Mutating a nanobody against an anti-sigma factor antagonist

Target, an anti-sigma factor antagonist (possibly one domain of it): MTEMKDFPEVNGWTVVPLSGDLDDFAATEVRRLLHFLVDGGAVRLVVDLAAVGFIDSTGLNVLLGAARRARDGNGALRLAGAGPRVRDLIDLTGVAALLPLYPDTAAACV

Starting nanobody, numbered sequentially along the chain: QVQLVESGGGLVQAEGSLRLSCLVSGDYLSRTKAGWYRQAPGKQREFVARIDKYGDTEYADSVRGRFTISKDNSKKTLYLQMGSLQPEDTAVYYCRLDFVLAYWGQGTQVTVSS

Computed backbone of the complex, before any changes:
Amino acid sequence: MTEMKDFPEVNGWTVVPLSGDLDDFAATEVRRLLHFLVDGGAVRLVVDLAAVGFIDSTGLNVLLGAARRARDGNGALRLAGAGPRVRDLIDLTGVAALLPLYPDTAAACV
Amino acid sequence: QVQLVESGGGLVQAEGSLRLSCLVSGDYLSRTKAGWYRQAPGKQREFVARIDKYGDTEYADSVRGRFTISKDNSKKTLYLQMGSLQPEDTAVYYCRLDFVLAYWGQGTQVTVSS
């Protein structure tokens, strides 16, 4: 099965289901994917973190950069489905206002 | 870019054994979480086993003690050794890799006859 670049749109939000750890190994590809979507016009993004078990500082910076890029395009980036470890990181770093957390994609797309 | 090629499925008698293989492109297997899922006709796809980049494994309760997930990073191959097979294990087995997005193989059919 090859990678799909078509992501579902729900109520005007493009839902991006990330998977695996968001670390320095994945960071370049995640940045490329999110910037491609924003630059292509999908400026309202929901990043679904349900299958992401770990995010380090590099991964967090990628999400912050994509959120800024979406905001510059008059959109927004929202996070959905974060597990306890990821939620704790966002709370500890104090970036929740910049990366709003929702319990799941349904809640994030309202 | 990420490619998964499964092999090793087939027809096997109950109580028999089978080893599935999944060839993973690049160096992704050594750096990511990978696993096996299965789907029987009329059922939802279900988790079977997973192995992380550190070699730690997790199994569904229904296969614990009968199946063993392993990998060989030098051969870029993920394995599922299936023992004590029962007709209930009949399903299409899928290799999955978690890098940025979820990647799935095409699936390989395992049929266990009584």

All structures and binding changes described here are computational predictions, not experimental observations.

Mutant 1. F99Y, in CDR3, made the nanobody more likely to bind, by the model. Like the phenylalanine, the tyrosine rested against the target's F25, A26 and E29, and the binder's Q1 picked up a contact with target M1. The ring was preserved and a hydroxyl added, which may suit a partly polar surface, though no new hydrogen bond appeared. This became the parent sequence.

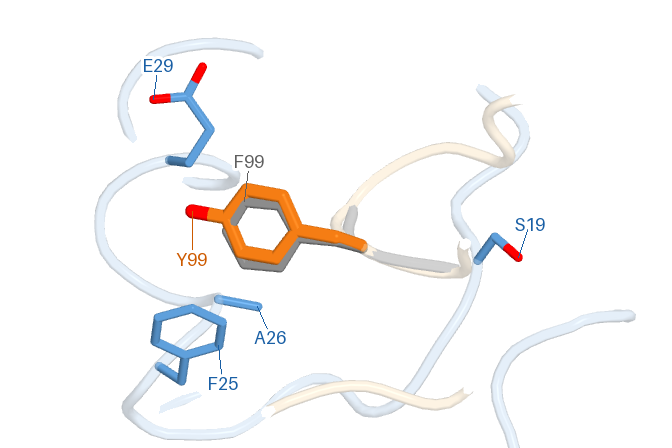
F99Y beside target S19, F25, A26 and E29, with the old side chain gray, the new one orange and target residues blue. Only one of the repeated predictions is pictured each time, with dashes for its possible hydrogen bonds; the discussion ignores those that don't recur across predictions.

Mutant 2. Y28N, in CDR1, left the binder far less likely to bind in the model. The tyrosine had leaned on the target's F25, and with asparagine there was no reliable docking arrangement. A small polar amide is probably a poor cover for an exposed phenyl ring.

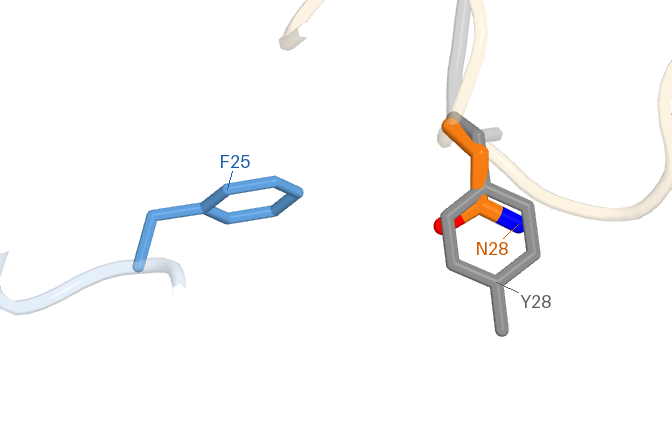
Y28N with target F25.

Mutant 3. With V100T in CDR3, predicted binding became much less likely. Threonine kept valine's backbone hydrogen bond to target S19 and its contacts with A26, E29 and V30 on the target's helix. Elsewhere, binder K53 gained a salt bridge to target D21 and binder Q1 left target M1. Since the two side chains are nearly the same shape, the likely cost was burying a hydroxyl where a methyl had been.

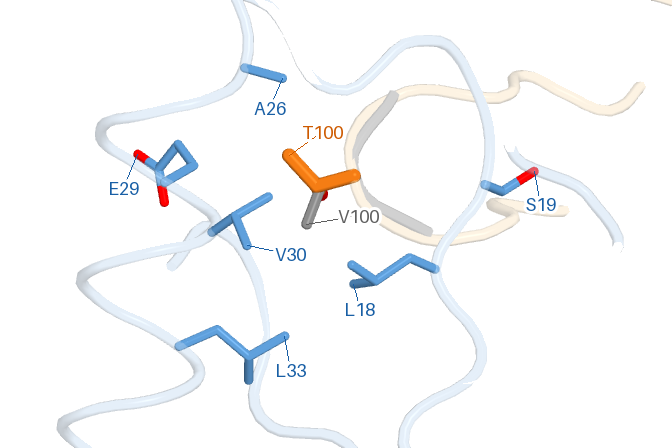
V100T among target L18, S19, A26, E29, V30 and L33.

Mutant 4. The model rated T32Y, in CDR1, less likely to bind. Threonine had touched only the target's F25, whereas tyrosine also reached D23 and A26, hydrogen bonding to D23 and to the A26 backbone. However, binder K53 lost its salt bridge to D23. The larger residue may have displaced a charge pair worth more than the contacts it added.

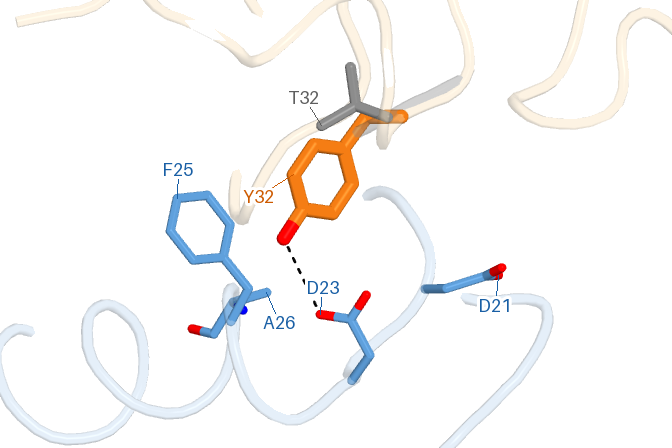
T32Y near target D21, D23, F25 and A26.

Mutant 5. D98T, in CDR3, was predicted to be far less likely to bind. The aspartate had sat against S19, in a target loop, and hydrogen bonded to it. The threonine mutant could not be placed with confidence, suggesting that a branched, neutral side chain could not stand in for the carboxylate.

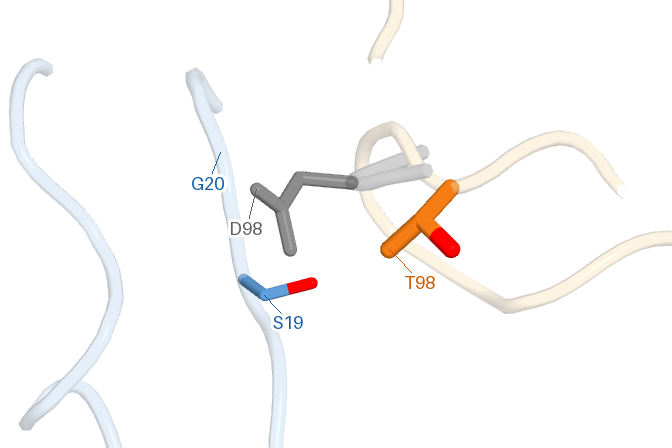
D98T with target S19 and G20.

Mutant 6. L101Y, in CDR3, lowered the modelled likelihood of binding. Leucine had contacted the target's F7, and tyrosine extended this to K5 and L33. Meanwhile binder V100 came off target A26, and binder Q1 off target M1. The bulkier ring may have gained its reach by unsettling its neighbour in the loop.

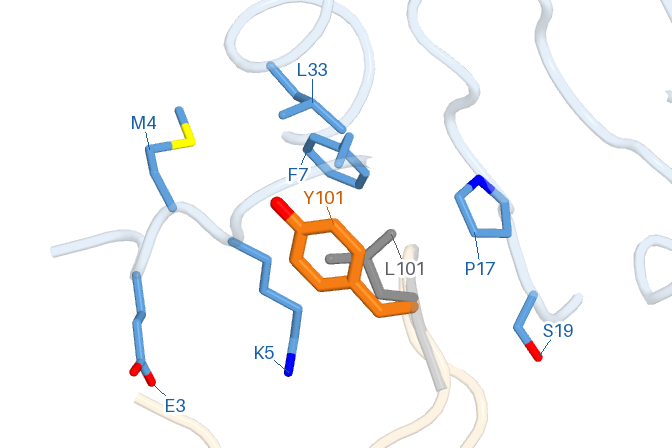
L101Y with target K5, F7, P17 and L33 among the surrounding residues.

Mutant 7. D98Q was much less likely to bind, by the model. No dependable complex emerged to replace the one in which aspartate bonded to target S19. Glutamine can also form hydrogen bonds, so together with the threonine result this pointed to a need for aspartate's particular geometry, its charge, or both.

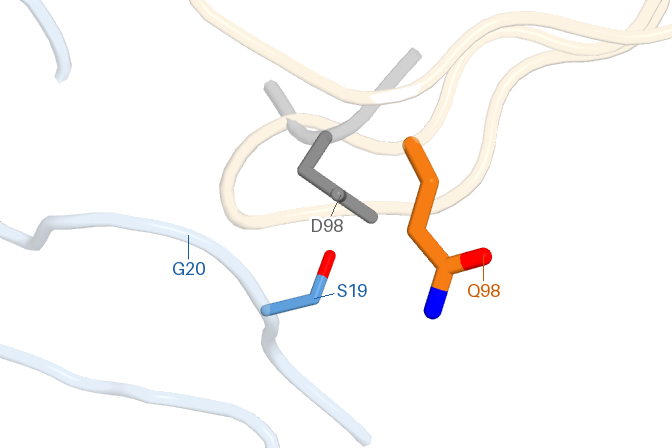
D98Q with target S19 and G20.

Mutant 8. Y99R sharply reduced the predicted chance of binding. Tyrosine had covered the target's F25, A26 and E29, and with arginine the binder's position became uncertain. Arginine could in principle pair with E29, but a flexible charged chain apparently could not replace the ring.

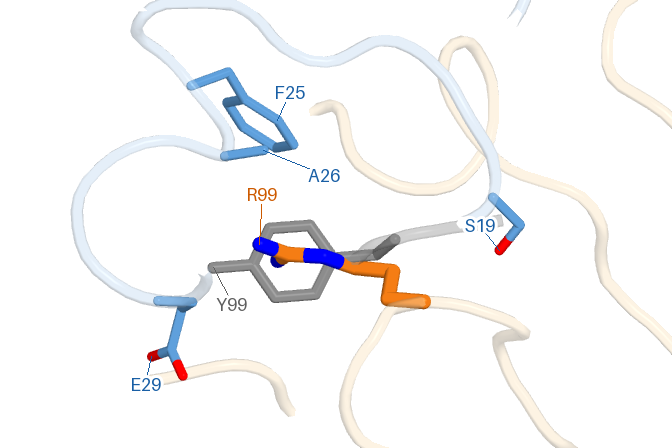
Y99R beside target S19, F25, A26 and E29.

Mutant 9. For T32M, the model made binding far less likely. The threonine's contact with target F25 gave way to an unresolved binding mode. Methionine is more hydrophobic, but like tyrosine it is also longer, so this position probably favored a compact side chain.

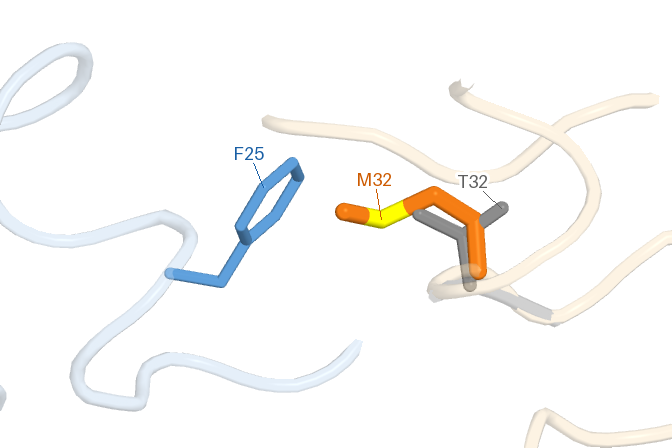
T32M with target F25.

Mutant 10. K33R, in CDR1, came out more likely to bind in the model. Lysine had made no lasting contact with the target, while arginine hydrogen bonded to the backbone of target A51. Binder K53 also gained its salt bridge to target D21, although binder Q1 lost target M1. The guanidinium's longer reach may have helped while preserving the charge. K33R joined F99Y in the parent sequence.

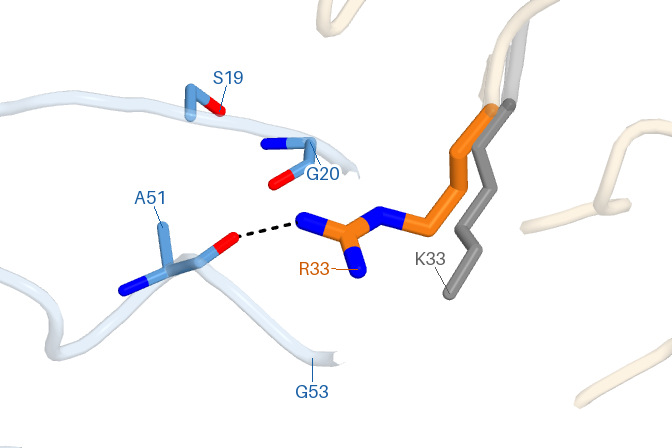
K33R near target S19, G20, A51 and G53.

Mutant 11. L101E was less likely to bind, according to the model. In this parent, leucine lay against the target's F7 and L33. Glutamate left both and formed a salt bridge with target K5, and that charge pair seemingly did not repay the lost hydrophobic contact.

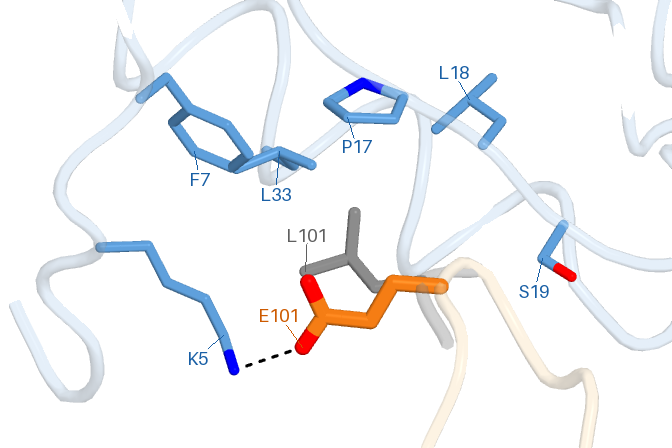
L101E with target K5, F7, P17 and L33 among the surrounding residues.

Mutant 12. Y99V made predicted binding far less likely. The tyrosine had been resting on target F25 and A26, and the valine mutant found no convincing fit. Hydrophobicity alone was evidently not enough, perhaps because valine is too short to span that surface.

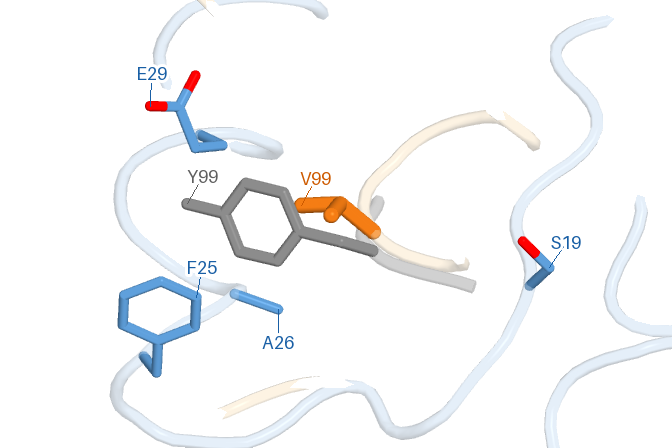
Y99V beside target S19, F25, A26 and E29.

Mutant 13. Y103Q, at the end of CDR3, raised the modelled likelihood of binding. Neither residue held a persistent contact with the target. Nearby, binder L101 gained target P17 while binder V100 let go of target A26. A small shift in the loop is plausible, but the contacts did not clearly explain the gain. Y103Q was carried into the parent sequence.

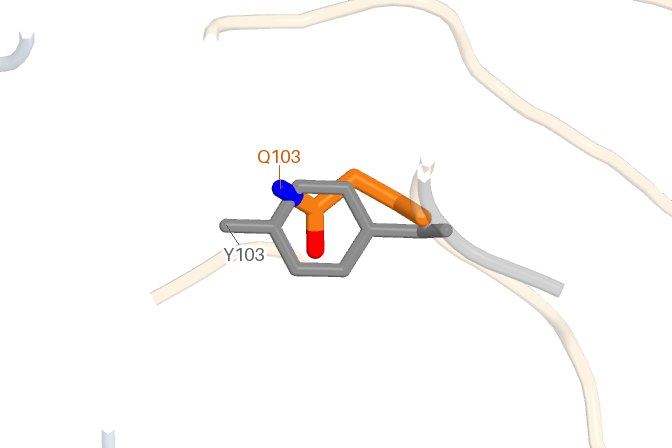
Y103Q, with no target residue close enough to be drawn.

Mutant 14. By the model, D27Y in CDR1 was less likely to bind. Aspartate had not engaged the target, and tyrosine only grazed target F25, while the binder's Y28, T32 and Y99 all lost their contact with that ring. The new tyrosine appeared to disturb an existing arrangement around F25 and offer little in return.

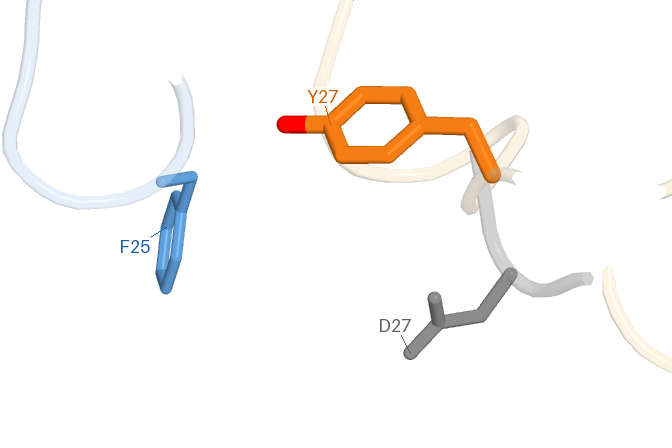
D27Y with target F25, the old binder laid onto the new pose.

Mutant 15. Y99H had a much lower predicted chance of binding. The tyrosine's contacts with target F25, A26 and E29 could not be compared, because the mutant's placement was unreliable. Histidine is aromatic but smaller and more polar, so the results at this position suggested a need for a six-membered, largely nonpolar ring.

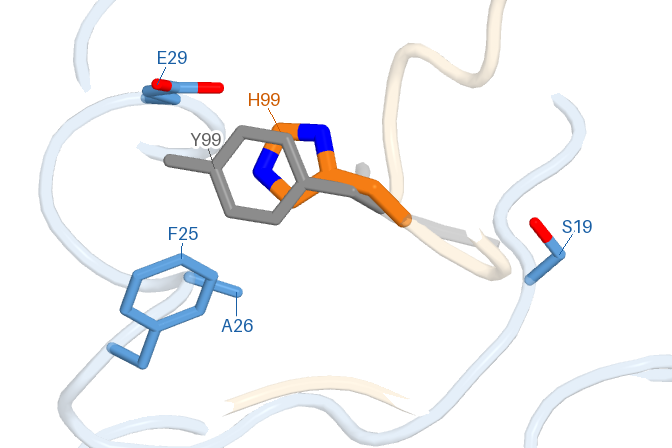
Y99H beside target S19, F25, A26 and E29.

Mutant 16. A102S, in CDR3, was far less likely to bind in the model. Both alanine and serine only brushed target S19, but binder L101 lost its contact with target P17. The hydroxyl may have altered the loop's shape, though so small a contact change did not account for so large a drop.

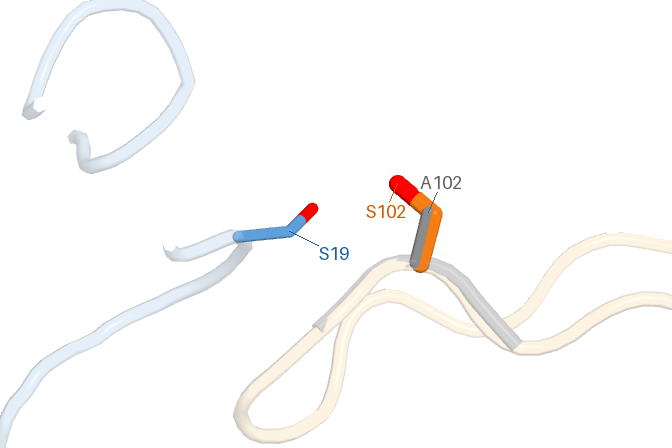
A102S with target S19.

Mutant 17. Y28L was about as likely to bind as the parent sequence, by the model. Leucine took over the tyrosine's contact with target F25. Set against the asparagine result, this suggested that the position needed hydrophobic bulk but not necessarily a ring. The parent kept Y28.

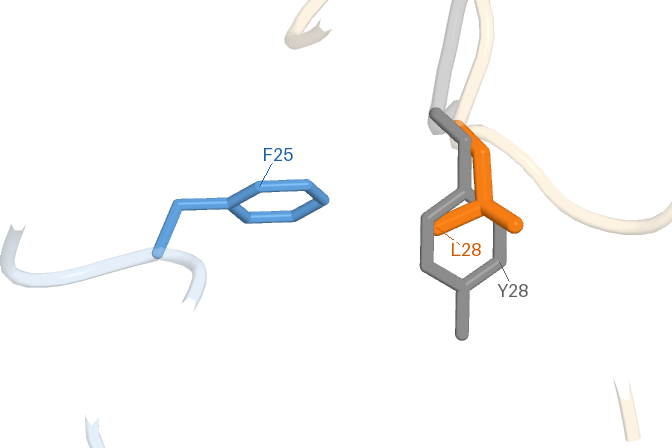
Y28L with target F25.

Mutant 18. R33T left the predicted likelihood of binding essentially unchanged. Threonine gave up arginine's hydrogen bond to the target's A51 backbone and formed nothing stable in its place. That bond therefore looked dispensable, at least in this parent, and the earlier gain may have owed something to removing lysine. R33 was retained.

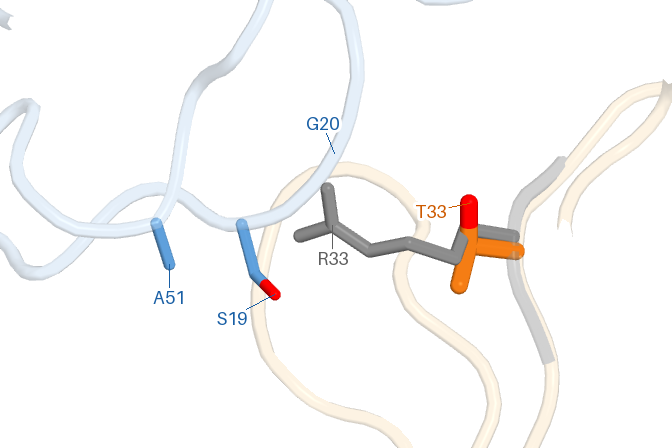
R33T near target S19, G20 and A51.

Mutant 19. With L101F, the model found binding much less likely. Leucine had nestled among the target's F7, P17 and L33, whereas phenylalanine touched only K5. As tyrosine and glutamate had also done worse, this patch seemed to prefer a medium-sized aliphatic side chain.

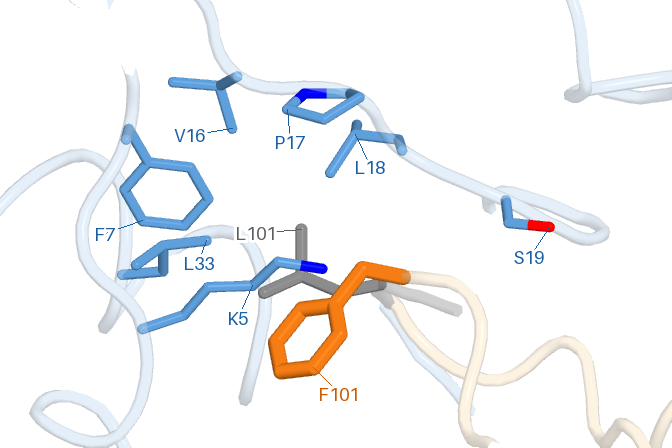
L101F with target K5, F7, P17 and L33 among the surrounding residues.

The best design overall was mutant 13, which combined F99Y, K33R and Y103Q and was predicted to be far more likely to bind than the starting nanobody, with a confidently modelled interface.

Final sequence: QVQLVESGGGLVQAEGSLRLSCLVSGDYLSRTRAGWYRQAPGKQREFVARIDKYGDTEYADSVRGRFTISKDNSKKTLYLQMGSLQPEDTAVYYCRLDYVLAQWGQGTQVTVSS

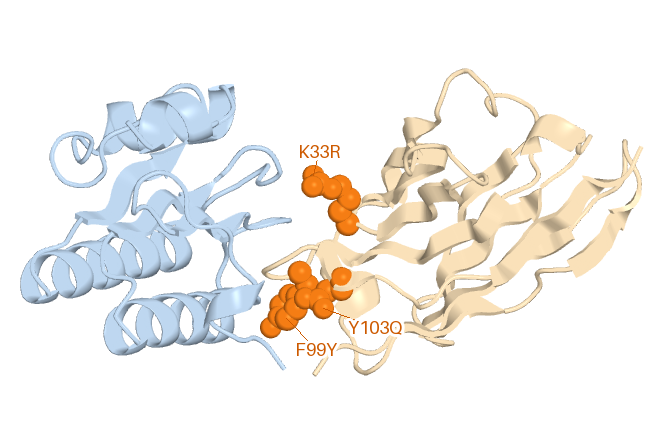
The whole final complex, with the target pale blue, the binder pale orange and the side chains that differ from the start as orange spheres.

The predictions favored a binder that surrounded the target's F25, here with Y28, R31, T32 and Y99. Binder position 28 needed a sizeable hydrophobe (tyrosine or leucine), position 32 did best with its compact threonine, and position 99 needed a six-membered ring, preferably tyrosine. In CDR3, they also favored a nonpolar valine at 100 against the target's helix and a leucine at 101 against target F7, P17 and L33.

The main polar anchor was target S19, hydrogen bonded by the binder's R96, D98 and V100 backbone, and neither replacement for D98 was tolerated. Binder K53 paired with target D21 and D23, although K53, R31 and R96 were never mutated. Arginine beat lysine at binder position 33, with threonine doing about as well as arginine, and glutamine beat tyrosine at 103 without a steady target contact.

The changes the model disfavored were a small polar residue at binder position 28, hydroxyls at 100 or 102, extra bulk at 27 or 32, arginine, valine or histidine at 99, and a ring or an acid at 101. New hydrogen bonds and salt bridges did not improve the prediction when they came at the expense of the established contacts.